# Mutating a minibinder against a STAS domain protein

The target is a STAS domain-containing protein from Actinomycetota.

Target sequence: MSLRVSTQEIGRHLVLAFDGALDLSSLPRFSDALTKHLRPSMSAVLDLDGITVLDDAAVGILLGVAARRRDAGDPLAVVCTNPDIIDRLRRMGVGAGVPIVSSVLDIASP

Starting minibinder: SLGVVKRMFDDLQYYLKYYREIAKNNGDDDEDAEEELEALAERLTRAILAVRDRLRERERERER

Co-folded model of the target and the binder:
Amino acid sequence: MSLRVSTQEIGRHLVLAFDGALDLSSLPRFSDALTKHLRPSMSAVLDLDGITVLDDAAVGILLGVAARRRDAGDPLAVVCTNPDIIDRLRRMGVGAGVPIVSSVLDIASP
Amino acid sequence: SLGVVKRMFDDLQYYLKYYREIAKNNGDDDEDAEEELEALAERLTRAILAVRDRLRERERERER
């Protein structure tokens, strides 16, 4: 098991944090975690600061979930400070409608 | 386990819709952009199918 998932509520935001690798072997766990924790009518943040490997398929899943939530009016943001991971996210389209920020505090602050 | 695969394919479809919207808004909806999108879709589809095959293999091992 190379992916760990945790949740926290900070303010009115659900923070769903992932640590480890988002690759083909962890993709089902990633998808299940998104389904399990992300509910309608809530603000959510995916914290990817603990991610060291990011497969394009995981980004595709992430963006598909984000797009569905955007259509429903339930925005999703990403926390990440690793420049290699950020570059991969941006190449796949993250940042143009799914903001990437440096810290949960940048989103969850009053 | 087949439920998670269906969800991943559903998510992929939404991603491709989103990708097209971004390309259109940037003025990048020409033939080269569509070819790139089709190549991406094929690559991600193959990845999800590989995950499905691994899940089915593990399920068969657990049943035996």

All structures and outcomes here are model predictions, and experiments might show different effects on binding.

## The second helix

Problem 1. L44, on the binder's second helix, rests against target D56 and A57. How does L44Q compare with the starting design?

Solution. The variant ranks higher and becomes the best design so far. Q44 keeps both contacts and adds a hydrogen bond to the backbone of target D56. Glutamine probably suits this spot because it fills similar space while offering a polar tip that leucine lacks. Elsewhere, binder D11 gains target V65, L40 gains target D56, and Y14 hydrogen-bonds to target D71. Binder Y14 also leaves target G64, Y18 leaves target L63, and K17 loses its salt bridge to target D71.

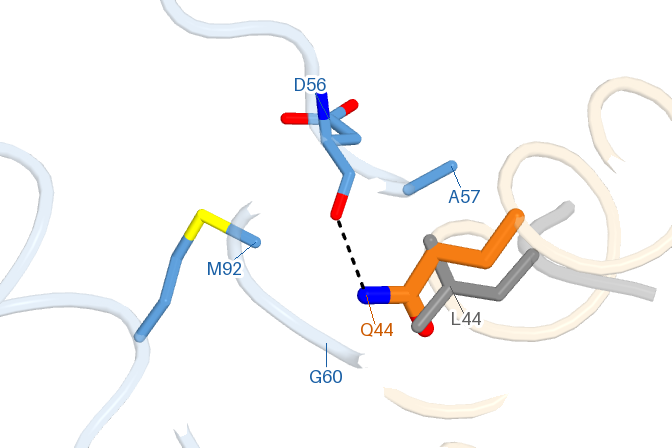
L44Q beside target D56, A57, G60 and M92, with the old side chain gray, the new one orange and target residues blue. Dashes in these pictures mark polar contacts in a single prediction; some don't hold up in repeat predictions, and the text doesn't count them.

Problem 2. Binder R56, farther along the same helix, has no lasting contact with the target. What does R56I do?

Solution. It is predicted to be neutral and is not kept. I56 also stays clear of the target, which likely explains why trading a charge for a hydrophobic group matters so little.

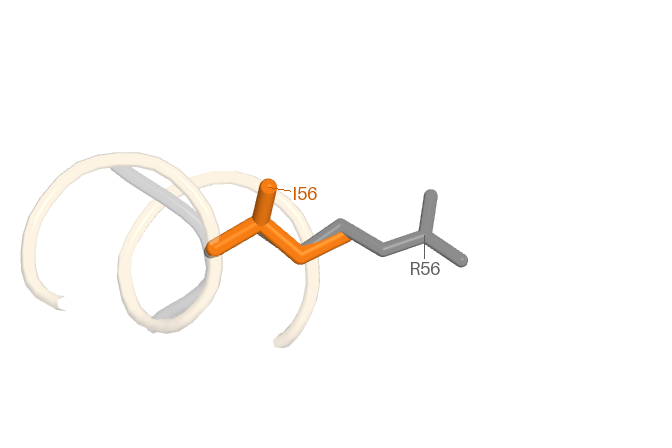
R56I, with no target residue near enough to be drawn.

## Around target residues 67–71 and 92–97

Problem 3. Binder Y19, on the first helix, lies against target M92, while A33, on the second, makes no stable contact. How do Y19I and A33G fare together?

Solution. The variant ranks about level with the best design so far, which stays in place. I19 only grazes target M92 and G93, and G33 remains off the interface. The tyrosine ring seems dispensable, although opposing effects of the two mutations could cancel.

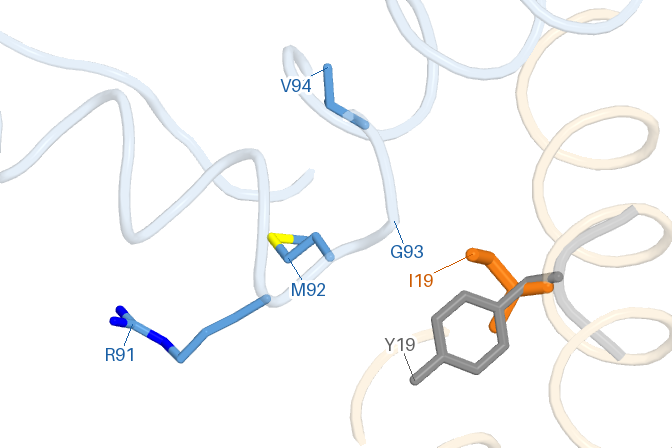
Y19I near target R91, M92, G93 and V94.

Problem 4. Binder Y14 sits against target A67 and R68 and hydrogen-bonds to D71. Binder R54 just brushes target S25. What follows from Y14F with R54H?

Solution. Predicted binding is much weaker, and the pair is dropped. F14 still meets A67 and R68 but has no hydroxyl to offer D71, and H54 makes no lasting contact. The lost hydrogen bond is a plausible cause, but neither mutation is tested alone.

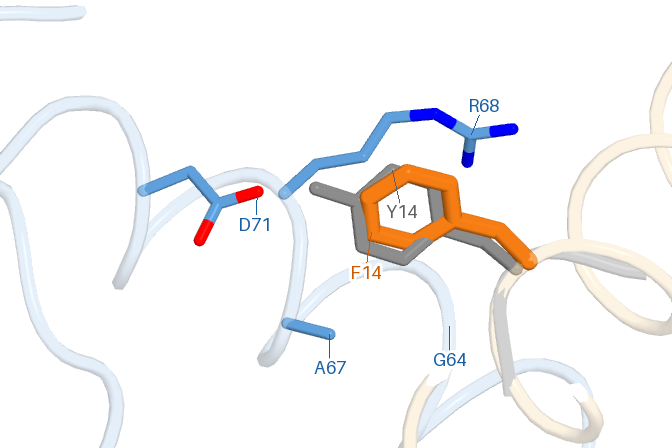
Y14F with target G64, A67, R68 and D71.

Problem 5. Binder I22, on the first helix, touches G95 in a target loop. Binder E34, on the second, has no regular partner on the target. What is the effect of I22R plus E34L?

Solution. The variant comes out far behind in the prediction and is set aside. It cannot be placed reliably on the target, so its contacts are unknown. Arginine might be repelled by nearby target R70, or leucine might disturb the binder's own fold; this variant cannot separate the two.

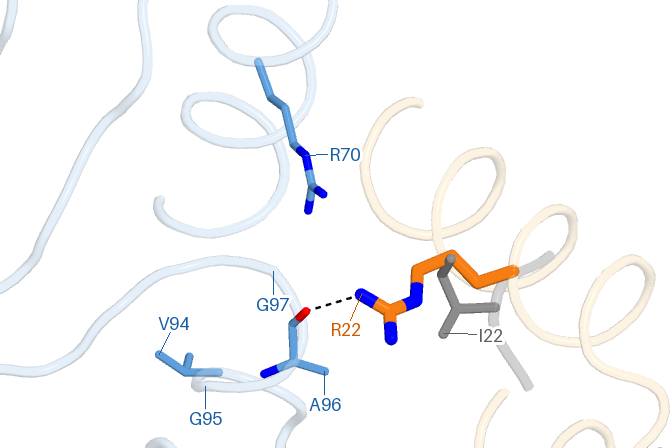
I22R near target R70, V94, G95, A96 and G97.

Problem 6. Binder Y19 still lies against target M92, and binder D32 has no consistent contact with the target. What happens when Y19I is paired with D32E?

Solution. This pair is predicted to be beneficial, and both mutations join L44Q in the best design so far. I19 now rests on target G93, while E32 stays off the interface. Glutamate favors helices more than aspartate does, so it may steady the binder. However, Y19I is neutral alongside A33G and neither mutation appears alone, so the source of the gain is uncertain.

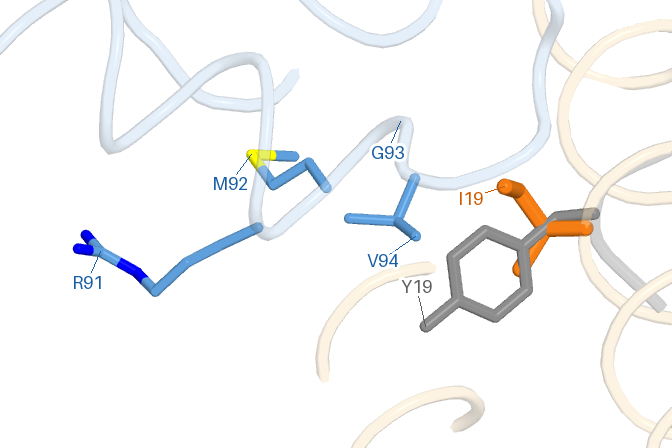
Y19I beside target R91, M92, G93 and V94.

Problem 7. Binder Y18 covers target A67, G95 and A96, and hydrogen-bonds to R70 and the backbone of G95. Binder A47 lightly touches target L24 and A57. How does Y18D with A47G compare?

Solution. The modelled interaction gets stronger, and both mutations are carried forward. D18 gives up the loop contacts but keeps target A67 and forms a salt bridge with R70. G47 only skims target L24, which binder A50 ceases to contact. Pairing opposite charges may outweigh the loss of the ring, though A47G could also contribute.

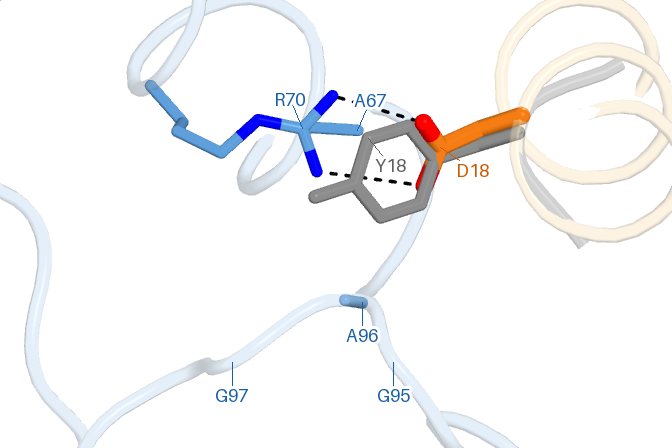
Y18D with target A67, R70, G95, A96 and G97.

Problem 8. Binder D18 now touches target A67 and pairs with R70, whereas its helix neighbor L16 has no settled contact. What do L16Y and D18A do together?

Solution. The variant ranks lower and is not adopted. A18 loses the salt bridge and scarcely reaches A67, and Y16 stays away from the target. Binder L12 gains target I61, while L40 loses target D56. The missing charge pair is a tempting explanation, but L16Y could equally be responsible.

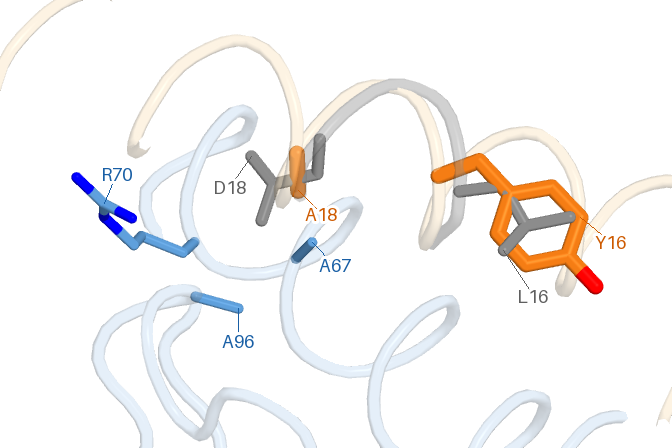
The D18A and L16Y variant, with target A67, R70 and A96.

## Target D56 and the surrounding surface

Problem 9. Binder R43 forms a salt bridge with target D56. Binder Q44 bonds to that residue's backbone and touches both it and A57. How does R43I with Q44F fare?

Solution. Predicted binding is weaker, so R43 and Q44 stay. I43 loses touch with the target, while F44 spreads over target D56, A57, G60 and M92. Binder M8 gains target P28 and L12 gains target I61, but L40 leaves target D56. The broader hydrophobic contact apparently fails to replace the salt bridge and hydrogen bond, though the cost cannot be divided between the mutations.

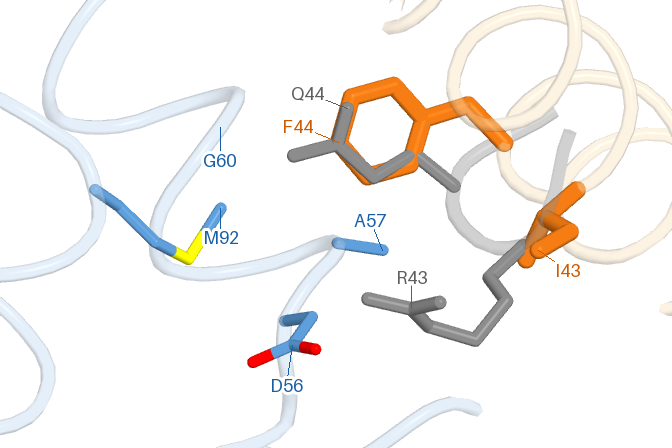
Q44F and R43I, with target D56, A57, G60 and M92.

Problem 10. Binder L16 makes no sustained contact with the target. What does L16Y do by itself?

Solution. It is predicted to be deleterious and is discarded. Y16 does not engage the target either, yet binder L12 again gains target I61 and L40 again loses target D56. The larger ring may shift how the binder's helices sit together. Since L16Y alone lowers the ranking, the result in Problem 8 does not establish a cost for D18A.

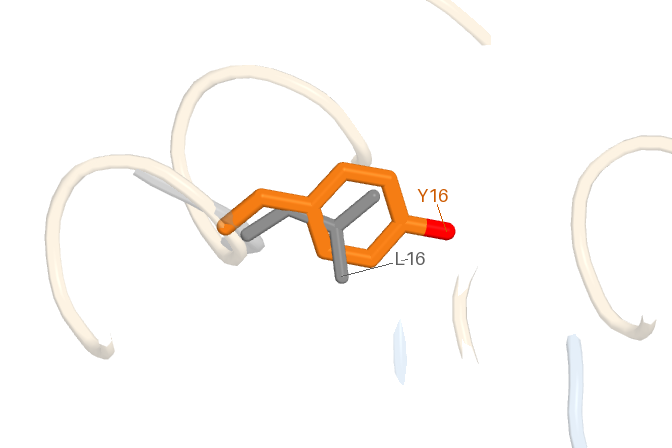
L16Y, with no target residue close enough to show.

Problem 11. Binder Q44 lies against target D56 and A57, with a hydrogen bond to the D56 backbone. What does Q44R bring?

Solution. The variant ranks far lower, and Q44 remains. No dependable binding arrangement emerges, despite the acidic target residue nearby. Arginine may be too long for the site, or its charge may be poorly placed beside binder R43. Together with the leucine and phenylalanine results, this suggests a preference for a medium-sized, uncharged polar side chain.

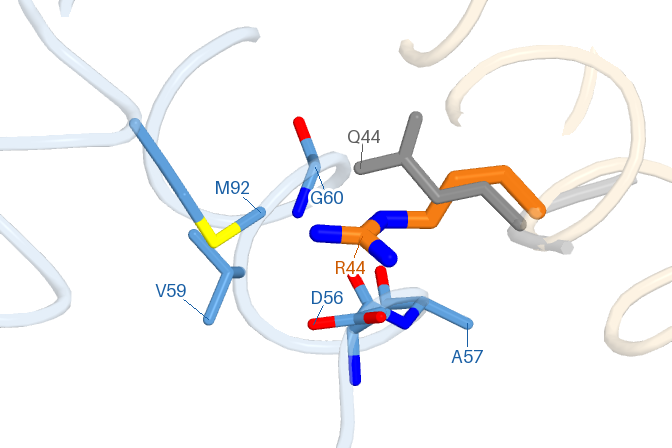
Q44R laid onto the earlier design's pose, with target D56, A57, V59, G60 and M92.

## Along the target's helical face

Problem 12. Binder L12 rests on target G60, and binder V51 nestles against target L24, L27 and P28. What is the result of L12E with V51T?

Solution. The prediction puts this variant far behind, with no trustworthy placement on the target, and it is dropped. Both mutations bring polar groups to nonpolar surfaces. Burying a carboxylate or hydroxyl without a partner is usually costly, so either could be the cause.

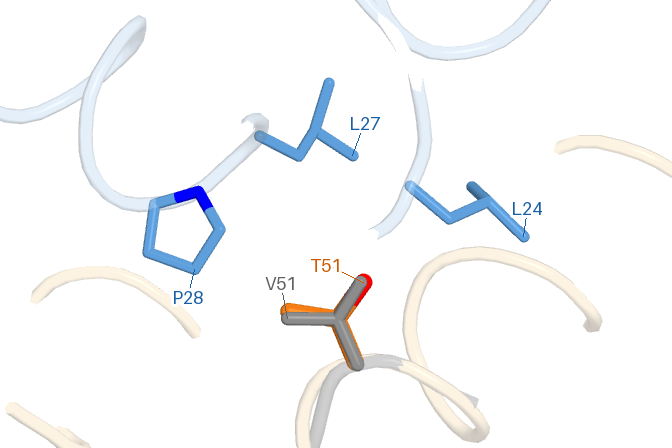
V51T laid onto the earlier design's pose, with target L24, L27 and P28.

Problem 13. Binder D11 touches target I61 and V65 and forms a salt bridge with R68. Binder Y14 meets target A67 and R68 and hydrogen-bonds to D71. How do D11Q and Y14M perform together?

Solution. The modelled interaction gets much weaker, and neither mutation is kept. The complex is too uncertain to read contacts from. Glutamine lacks the charge for R68, and methionine lacks both ring and hydroxyl, so the loss may reflect either change or both.

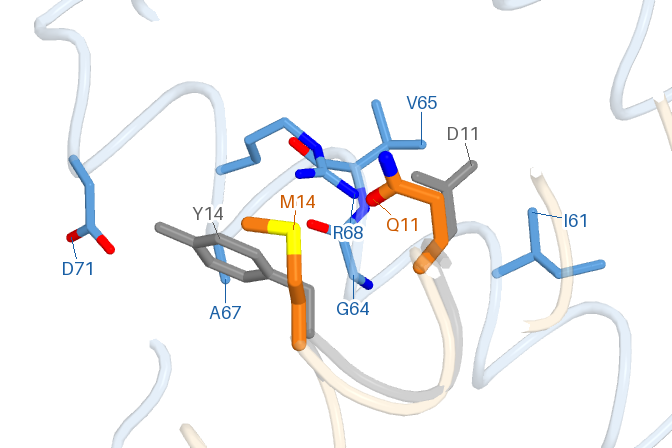
D11Q and Y14M laid onto the earlier design's pose, with target I61, G64, V65, A67, R68 and D71.

## The target loop and neighboring helices

Problem 14. Binder I22 still touches target G95. What does I22R do alone?

Solution. The ranking is essentially unchanged, and I22 is retained. R22 hydrogen-bonds to the backbone of target G93 but brings its positive charge near target R70, effects that may offset each other. Binder I19 also settles against G93, a contact that comes and goes between models. This casts suspicion on E34L in Problem 5, although the binder has since changed, including the new D18 nearby.

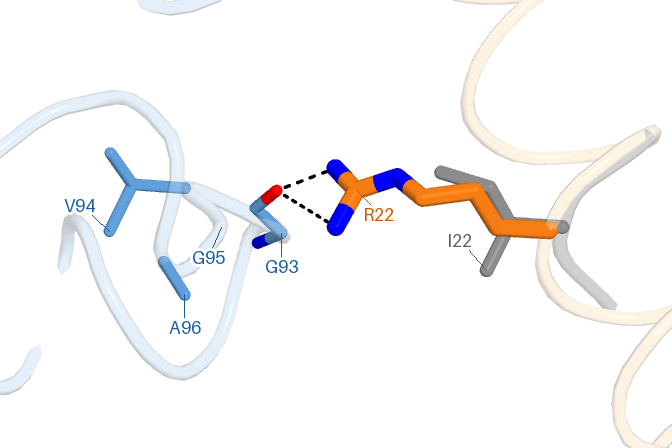
I22R with target G93, V94, G95 and A96.

Problem 15. Binder L12 lies on target G60, while binder I48 makes only faint contact with target L27 and A57. What comes of L12F plus I48E?

Solution. Predicted binding is far weaker, no convincing complex is found, and the pair is left behind. Phenylalanine may crowd the close approach to G60, and glutamate may put a charge in a hydrophobic spot. Their separate effects are unknown.

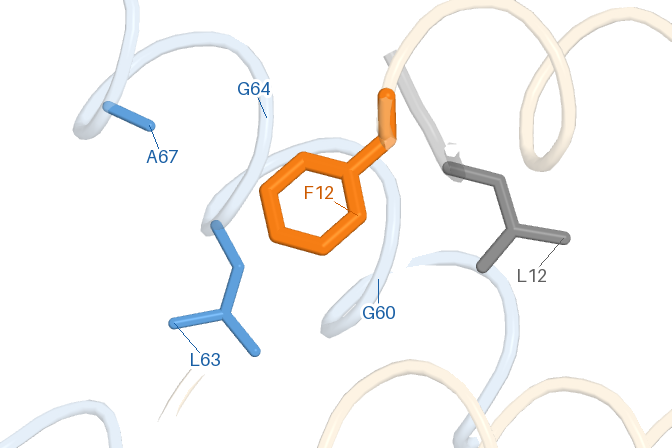
L12F near target G60, L63, G64 and A67.

Problem 16. Binder D11 contacts target I61 and V65 and pairs with R68, and binder R54 sits at the edge of target S25. How does D11P with R54K rank?

Solution. It ranks far lower, leaving the best design so far unchanged. P11 touches target I61, G64 and V65, but the salt bridge is gone. K54 has no stable contact, and binder M8 loses target S31. Proline removes a charge and tends to distort helices, making it the likelier cause, though R54K is not tested separately.

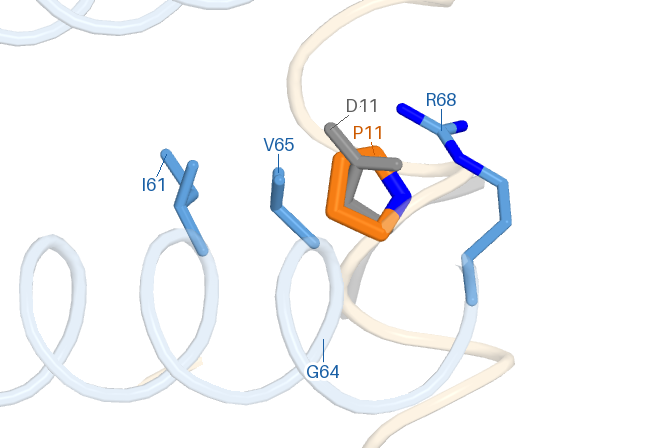
D11P with target I61, G64, V65 and R68.

## What the target wants

The best design overall comes from Problem 7 and carries Y18D, Y19I, D32E, L44Q and A47G. It ranks far higher than the start, and its interface is predicted with confidence.

Final minibinder: SLGVVKRMFDDLQYYLKDIREIAKNNGDDDEEAEEELEALAERQTRGILAVRDRLRERERERER

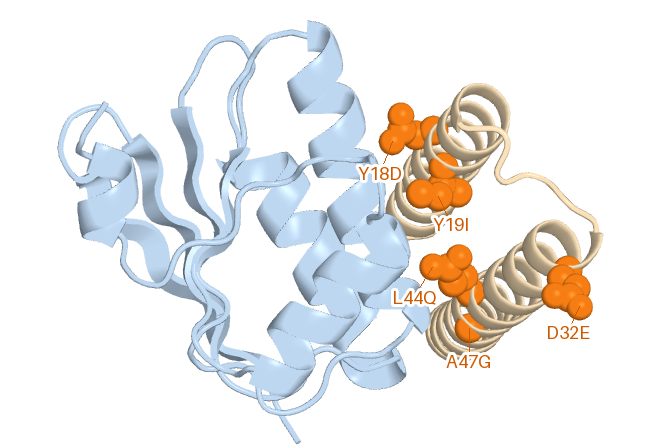
The whole final complex, with the target pale blue, the binder pale orange and side chains that differ from the start as orange spheres.

The predictions favor nonpolar contacts bordered by matched polar groups. Binder V4, M8, L12, Y15, L40 and V51 cover a surface that includes target L24, L27, P28, G60, I61, L63 and M92, with Y15 also bonding to the M92 backbone. Of these, only positions 12 and 51 are mutated, always in pairs, so the case for hydrophobic side chains rests largely on the modelled structure.

Around that surface, the favored design has aspartates at binder positions 11 and 18 for target R68 and R70, arginines at 7 and 43 for target D32 and D56, and tyrosine at 14 for target D71. The clearest single preference is glutamine at 44, which reaches the backbone of target D56. Positions 19, 22 and 56 appear more tolerant.

The predictions argue against arginine at 44 and tyrosine at 16. Less directly, they discourage proline at 11, removing the polar groups at 11, 14 and 43, adding bulk at 12, and making 12, 48 or 51 polar. Positions off the interface also deserve care, since changing them can still weaken predicted binding.